The target is a globin-sensor domain-containing protein from Pontibacillus, or possibly one domain of it. The site is a mostly helical surface where a hydrophobic patch lies beside several acidic side chains.

Target sequence: MFTTMMKDETIQHVYSSFLEKYPKLLSIYDQEKLEHIRQDTLYHIEHLEAASEFRMDSIFFDYVKWTDSVLSSRGIKTELLIDCFTWIKEIMHIYKQHNKDQGYYTYLLDEGITILNSKVISEKSQ

Starting nanobody (VHH): QVQLVESGGGLVQPGRSLRLSCAASGYEYPAVYMAWYRQAPGKQRELVASIRLFRGPKYADSVKGRFTISRDNGKNTVYLQMNSLKPEDTAVYYCNVMFGKYWGQGTQVTVSS

Here is the predicted structure of the unmutated complex.
């Protein structure tokens, strides 16, 4: 499970990484949309935790498909969600010795990215 | 409880060097983000330099080439090597971790003849 400090640090790492990779987001997104980056990151963490707590991969995988569908309907590209998962996975390496679920979260994130990449490839062939 | 302790400030002549340190306690793992900010009287606090795990260091334009940020992950300590100091560098320097969440008390740097 993530501690409060781990959640806060992960959320800030993701947020800062978005602004570094996509500096135009500050000029395109209003304050509400920028805050959604933080809130969405928390939802991803909570679903990783739920999948671990209930020992059910499908909790996370069904969530991934659903959240991507919702975000896409709002004009948010699937690639941004892939970036988010990639940065969450990146920070998991720091928690390796401090979170017994780190390996499982990394697995879920890898498979989630695979699901999302399959959608991106399919959409480009249409 | 996260605590930040800065040291290394002082009064120096222009052209001299100082080295600031800041030790972060209350972490069981390396902090992802560590930074130095400064605030001169009557001015807003500004980023001087930052260093993140997984990324290279970043510097304010006014200090590039003169200042070097570094870190010791085993001690959760961030350093600022300040060379070729100018009167314009006079400020209280603050250590920061977690992207603005935790701040030190600050250390005064005064560059004056």
């Amino acid at each position: 499970m993530f501690t409060t400090m781990m959640k806060d640090e992960t959320i800030q790492h993701v947020y800062s990484s978005f602004l570094e990779k996509y500096p135009k987001l500050l000029s395109i997104y209003d304050q509400e949309k920028l805050e959604h980056i933080r809130q969405d990151t928390l939802y991803h963490i909570e679903h990783l935790e739920a999948a671990s707590e209930f020992r059910m991969d499908s909790i996370f995988f069904d969530y991934v498909k659903w959240t991507d569908s919702v975000l896409s309907s709002r004009g948010i590209k699937t690639e941004l969600l892939i970036d988010c998962f990639t940065w969450i996975k990146e920070i998991m390496h720091i928690y390796k010795q401090h979170n017994k679920d780190q390996g499982y979260y990394t697995y879920l994130l890898d498979e989630g990215i695979t699901i999302l990449n399959s959608k991106v490839i399919s959409e480009k062939s249409q | 409880q996260v605590q930040l302790v800065e040291s290394g400030g002082g009064l120096v002549q222009p052209g001299r060097s100082l080295r600031l340190s800041c030790a972060a306690s209350g972490y069981e793992y390396p902090a992802v983000y560590m930074a130095w900010y400064r605030q001169a009287p009557g001015k807003q606090r500004e980023l001087v330099a930052s260093i993140r795990l997984f990324r290279g260091p970043k510097y304010a334009d006014s200090v590039k080439g003169r200042f070097t940020i570094s870190r010791d992950n085993g001690k959760n300590t961030v350093y600022l090597q300040m060379n070729s100091l100018k009167p314009e560098d006079t400020a209280v320097y603050y250590c920061n971790v977690m992207f603005g969440k935790y701040w030190g008390q600050g250390t005064q740097v005064t560059v004056s003849s």

All structures and binding outcomes here are computed rather than measured. Numbering runs sequentially along each chain, without an antibody scheme.

Initially, the nanobody's CDR1 lies against target Met5, Glu9 and Ile94, CDR2 reaches Glu20 and Glu90, and CDR3 follows the helix from Asp8 to Ser16. Each trial makes substitutions in the parent sequence, meaning the best binder so far.

## Trial 1: positions 29 and 30

With tyrosine 29 to methionine and proline 30 to glycine, predicted affinity is far down. In the parent's CDR1, Tyr29 nestles against target Met5, Met6, Ile94, Tyr95 and His98 and hydrogen-bonds to Glu9, while Pro30 only grazes Ile94. The variant cannot be placed reliably. Losing the ring, loosening the loop, or both could be responsible.

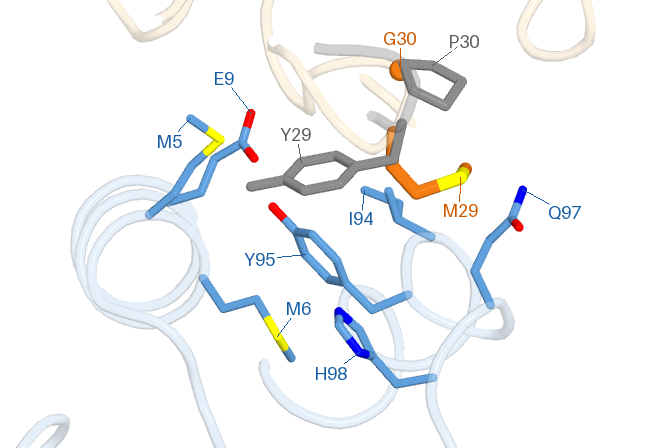
Tyrosine 29 to methionine and proline 30 to glycine, with old side chains gray, new ones orange, and target residues including Met5, Glu9 and Ile94 blue. In every panel, a dashed line is a polar contact in that particular model; the text goes by what most predictions agree on, which may be fewer bonds.

## Trial 2: positions 29 and 52

In this binder, tyrosine 29 to arginine with arginine 52 to tyrosine greatly reduces predicted binding. The pair puts a charge at a largely hydrophobic contact and removes the salt bridge from CDR2's Arg52 to target Glu20. Either could matter, but there is no trustworthy model of the new complex to inspect.

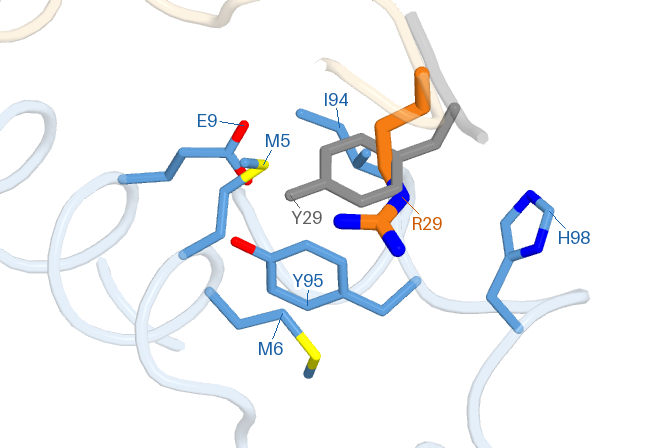
Tyrosine 29 to arginine, near target Met5, Glu9 and Tyr95.

## Trial 3: positions 53 and 102

Here the substitutions are leucine 53 to isoleucine and tyrosine 102 to phenylalanine, and the result is predicted to bind more tightly than the parent sequence. Ile53 keeps leucine's contact with target Ile94. In CDR3, Tyr102 brushes target Met5, whereas Phe102 has no stable partner.

The benefit may be indirect: binder Tyr27 gains a hydrogen bond to target Glu9, and binder Arg52 one to the backbone of target His13, although some packing elsewhere is lost. Both substitutions carry forward.

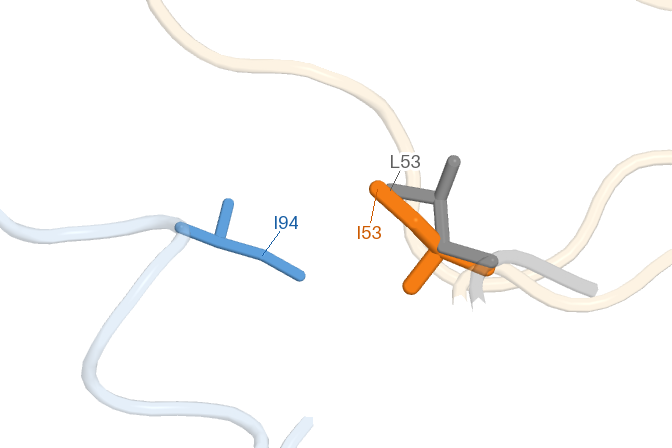
Leucine 53 to isoleucine, beside target Ile94.

## Trial 4: positions 53 and 99

For isoleucine 53 to tryptophan plus phenylalanine 99 to arginine, computed affinity is down. Trp53 still meets target Ile94, and Arg99 in CDR3 stays against target Gln12 while adding a hydrogen bond to Ser16. Binder Lys58 loses its packing against target Glu20, but the contacts do not clearly explain the drop.

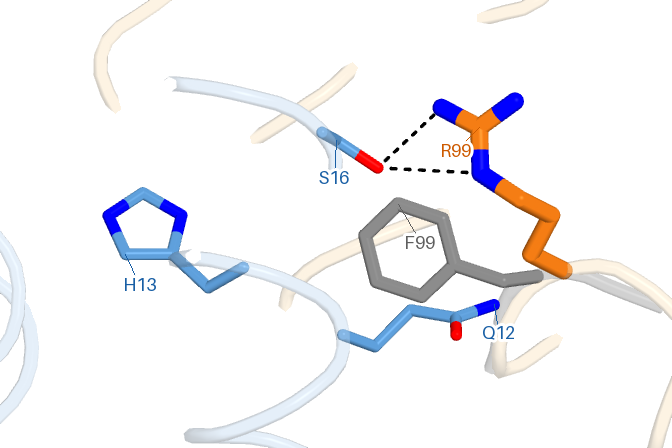
Phenylalanine 99 to arginine, with target Gln12, His13 and Ser16.

## Trial 5: position 98

Changing methionine 98 to glycine boosts modelled binding. Met98 in CDR3 rests on target Met5 and Glu9; glycine scarcely reaches Glu9, and binder Phe102 now settles against Met5. Removing bulk may let the loop fit better. Gly98 joins the parent sequence.

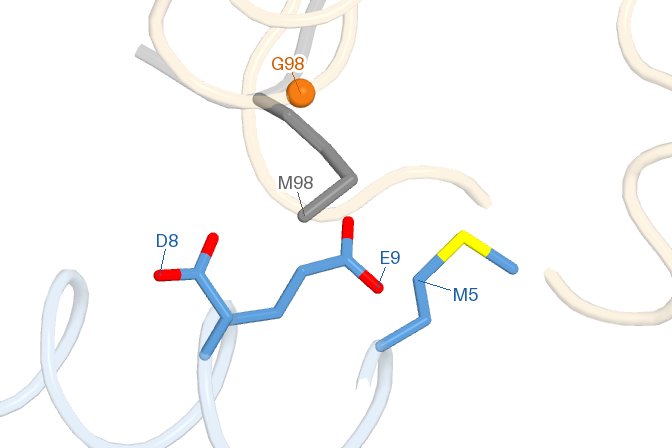
Methionine 98 to glycine, near target Met5, Asp8 and Glu9.

## Trial 6: positions 28 and 99

This trial combines glutamate 28 to alanine with phenylalanine 99 to leucine, giving a looser predicted binder than the parent sequence. Ala28 keeps the hydrogen bond to target His98, which uses the binder's backbone, and Leu99 still contacts target Gln12.

The cost may lie elsewhere. Binder Arg52 loses its hydrogen bonds to target His13, and binder Tyr29 trades its bond to target Glu9 for bonds to the Met5 and Met6 backbone.

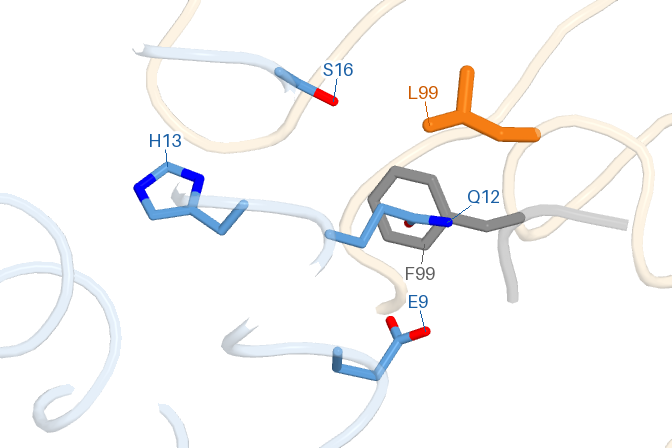
Phenylalanine 99 to leucine, with target Glu9, Gln12, His13 and Ser16.

## Trial 7: positions 30 and 99

With proline 30 to isoleucine and phenylalanine 99 to glutamine, expected affinity falls sharply. Ile30 touches target Ile94 as proline does in this parent, and Gln99 adds a hydrogen bond to the existing contact with target Gln12. However, binder Ile53 leaves Ile94. Lost loop rigidity or lost aromatic surface could outweigh the new bond.

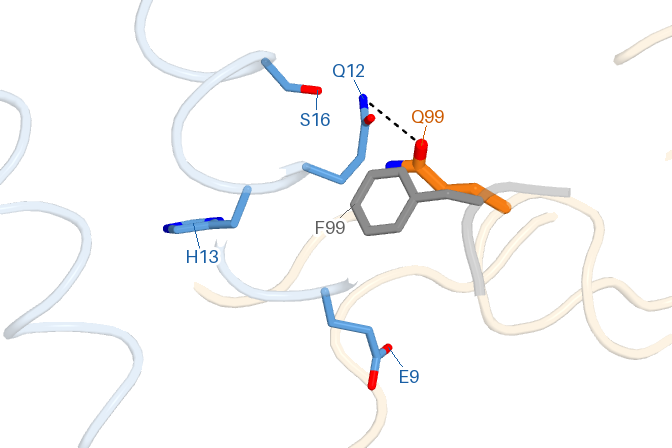
Phenylalanine 99 to glutamine, beside target Gln12 and His13.

## Trial 8: positions 29 and 52

Together, tyrosine 29 to asparagine and arginine 52 to asparagine reduce predicted binding. Asn29 retains target Glu9, Ile94 and Tyr95 as partners but gives up Met5, Met6 and His98. Arg52 hydrogen-bonds to target His13 and Ser17 and pairs with Glu20, whereas Asn52 just skims His13. Both positions lose contacts, so this trial alone cannot assign the cost.

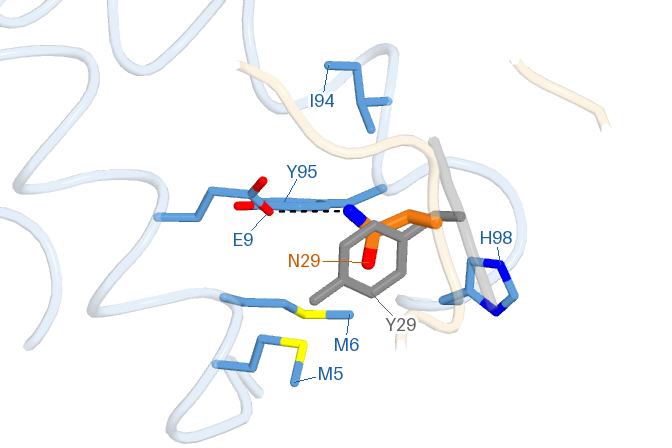
Tyrosine 29 to asparagine, among target Met5, Met6, Glu9 and Tyr95.

## Trial 9: positions 52 and 58

The substitutions are arginine 52 to lysine and lysine 58 to asparagine, both in CDR2, and the variant is modelled as a weaker binder than its parent. Lys52 preserves the salt bridge to target Glu20 and hydrogen-bonds to His13, Ser16 and Ser17. Asn58 makes no lasting contact, so losing Lys58's own bridge to Glu20 is a plausible cause.

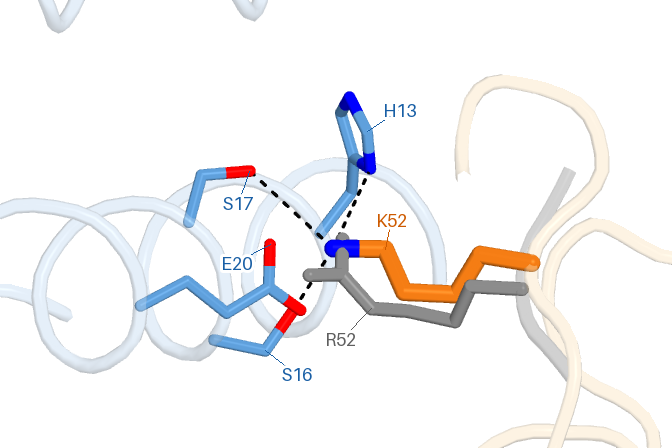
Arginine 52 to lysine, with target His13, Ser16, Ser17 and Glu20.

## Trial 10: positions 52 and 102

For arginine 52 to asparagine with phenylalanine 102 to tyrosine, predicted affinity is up. Asn52 surrenders arginine's polar network, and Tyr102 only brushes target Met5. Meanwhile, binder Phe54 and Phe99 close onto target His13, and Phe99 also reaches Ser16. A smaller residue at 52 may make room for these rings.

Both substitutions are kept. Since Asn52 also appears in trial 8, Asn29 becomes the likelier problem there.

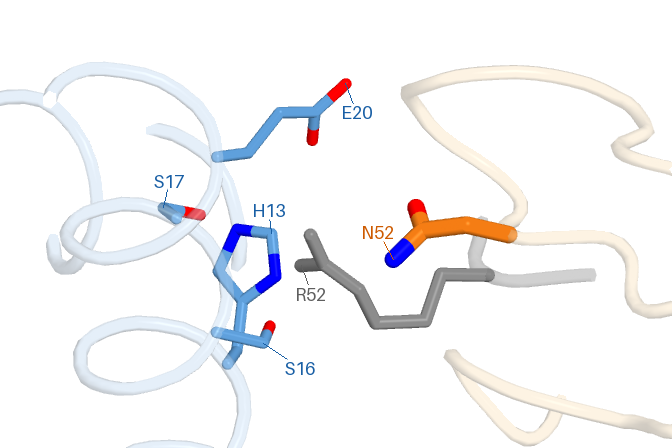
Arginine 52 to asparagine, near target His13, Ser17 and Glu20.

## Trial 11: positions 29 and 33

In CDR1, tyrosine 29 to phenylalanine with tyrosine 33 to arginine strengthens computed binding. Phe29 loses tyrosine's hydrogen bond, in this parent to the target Met6 backbone, but keeps the ring's packing and adds target Glu9. That suggests the hydroxyl is dispensable.

Residue 33 hardly contacts Glu9 either way, though a positive charge may suit the acidic surroundings. Binder Tyr27 and Glu28 gain hydrogen bonds to target Glu9 and Thr3, respectively. Both substitutions enter the parent sequence.

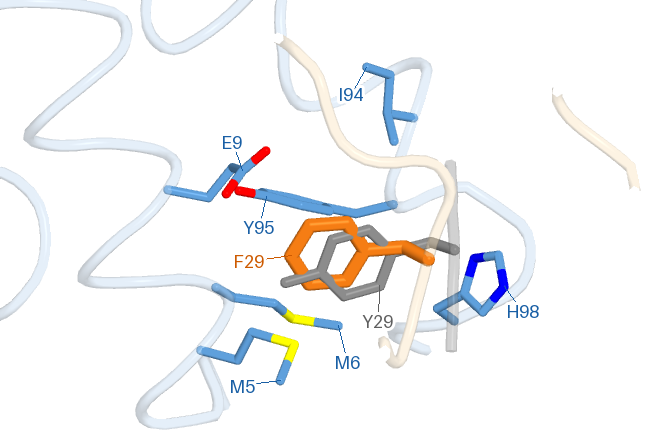
Tyrosine 29 to phenylalanine, among target Met5, Met6, Ile94 and Tyr95.

## Trial 12: position 55

Arginine 55 to asparagine is tested alone, and the result is expected to bind more loosely than the parent. Arg55 in CDR2 forms salt bridges with target Glu20 and Glu90 and a hydrogen bond to Ser17. Asn55 offers only a hydrogen bond to Glu20, probably because spanning those carboxylates takes length and positive charge.

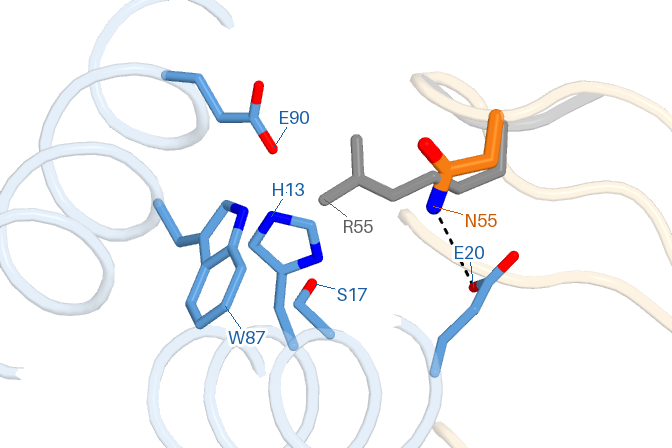
Arginine 55 to asparagine, with target Ser17, Glu20 and Glu90.

## Trial 13: positions 31 and 33

With alanine 31 to lysine and arginine 33 to lysine, modelled affinity drops steeply. Lys31 turns a marginal contact with target Glu9 into a salt bridge, while residue 33 stays peripheral. But binder Tyr27 loses Glu9, and binder Glu28 loses its hydrogen bond to target Thr3. The new bridge may disturb the existing CDR1 arrangement.

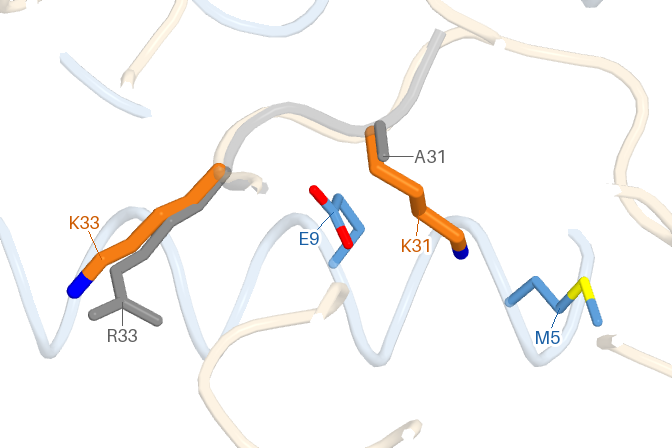
Alanine 31 to lysine and arginine 33 to lysine, near target Met5 and Glu9.

## Trial 14: position 54

In this binder, phenylalanine 54 to methionine weakens predicted binding. The CDR2 ring covers target His13, Glu90, Ile91 and Ile94, while methionine keeps only His13 and Glu90. A slim, flexible chain apparently cannot cover the isoleucines as the broad ring does.

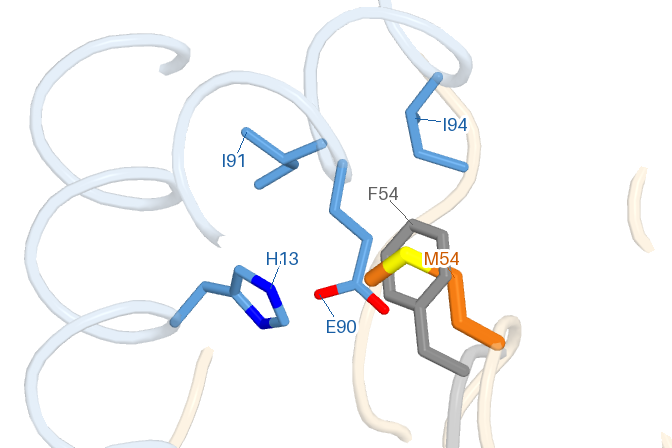
Phenylalanine 54 to methionine, with target His13, Glu90, Ile91 and Ile94.

## Trial 15: positions 54 and 99

Here phenylalanine 54 to leucine accompanies phenylalanine 99 to glycine, and the predicted binding is far looser than the parent's. Leu54 retains target Glu90 and Ile94 but not His13 or Ile91. Gly99 gives up the ring's packing along target Glu9, Gln12, His13 and Ser16. CDR1 contacts also shift. Stripping both rings from around His13 probably contributes.

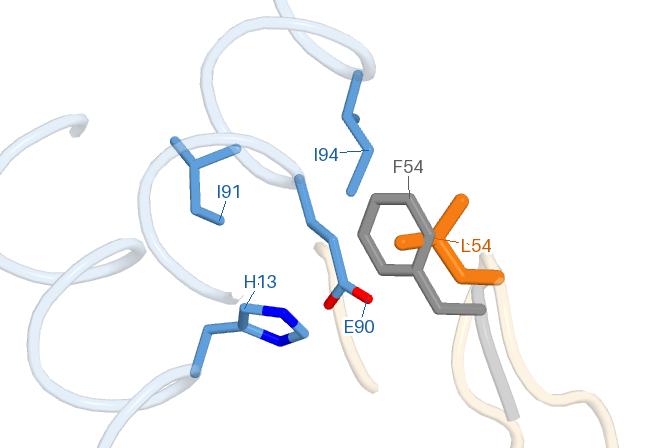
Phenylalanine 54 to leucine, beside target His13, Glu90, Ile91 and Ile94.

## Trial 16: positions 28 and 55

For glutamate 28 to leucine plus arginine 55 to valine, computed affinity is far down. No dependable binding geometry emerges. Leucine cannot reproduce Glu28's side-chain hydrogen bond to target Thr3, and valine cannot form salt bridges with target Glu20 and Glu90. The latter loss fits trial 12, though either substitution may contribute.

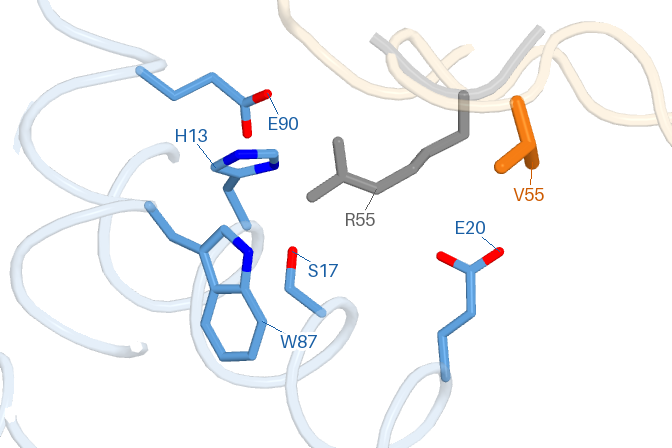
Arginine 55 to valine, laid onto the earlier design's pose, near target Ser17, Glu20 and Glu90.

## What the predictions favor

The best design comes from trial 11 and is predicted to bind far better than the start, with a confidently modelled interface. Its changes are Phe29, Arg33, Asn52, Ile53 and Gly98, with position 102 back to tyrosine.

Final sequence: QVQLVESGGGLVQPGRSLRLSCAASGYEFPAVRMAWYRQAPGKQRELVASINIFRGPKYADSVKGRFTISRDNGKNTVYLQMNSLKPEDTAVYYCNVGFGKYWGQGTQVTVSS

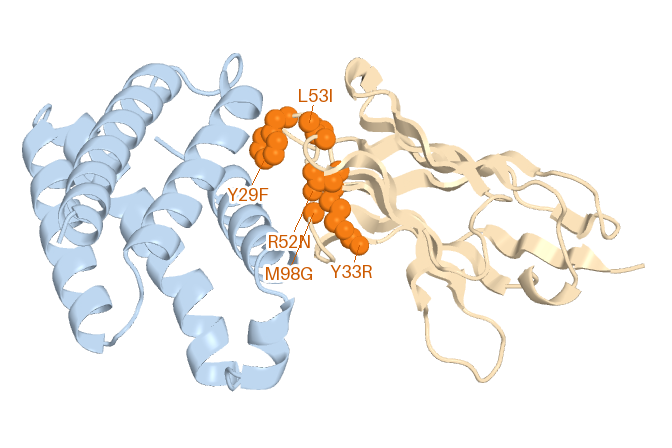
The final complex, with the target pale blue, the binder pale orange, and side chains that differ from the start as orange spheres.

The predictions favor aromatic rings at binder positions 29, 54 and 99. Phe29 covers the target patch around Met5, Met6 and Tyr95, Phe54 spans target His13 and Ile91, and Phe99 lies along the helix at target Gln12. Binder Val32 and Ile53 add aliphatic packing.

Around these, the models favor long, positive side chains facing the target's acids: Arg55 for Glu20 and Glu90, Lys58 for Glu20, and the untested Lys101 for Asp8. Binder Tyr27 and Glu28 supply hydrogen bonds. Glycine is preferred to methionine at 98, and asparagine suits 52 when paired with Tyr102.

The predictions argue against replacing the rings with non-aromatic residues, removing the charge at 55 or 58, or introducing lysines at 31 and 33 together. Only positions 54, 55 and 98 are varied alone, so the other preferences are less certain.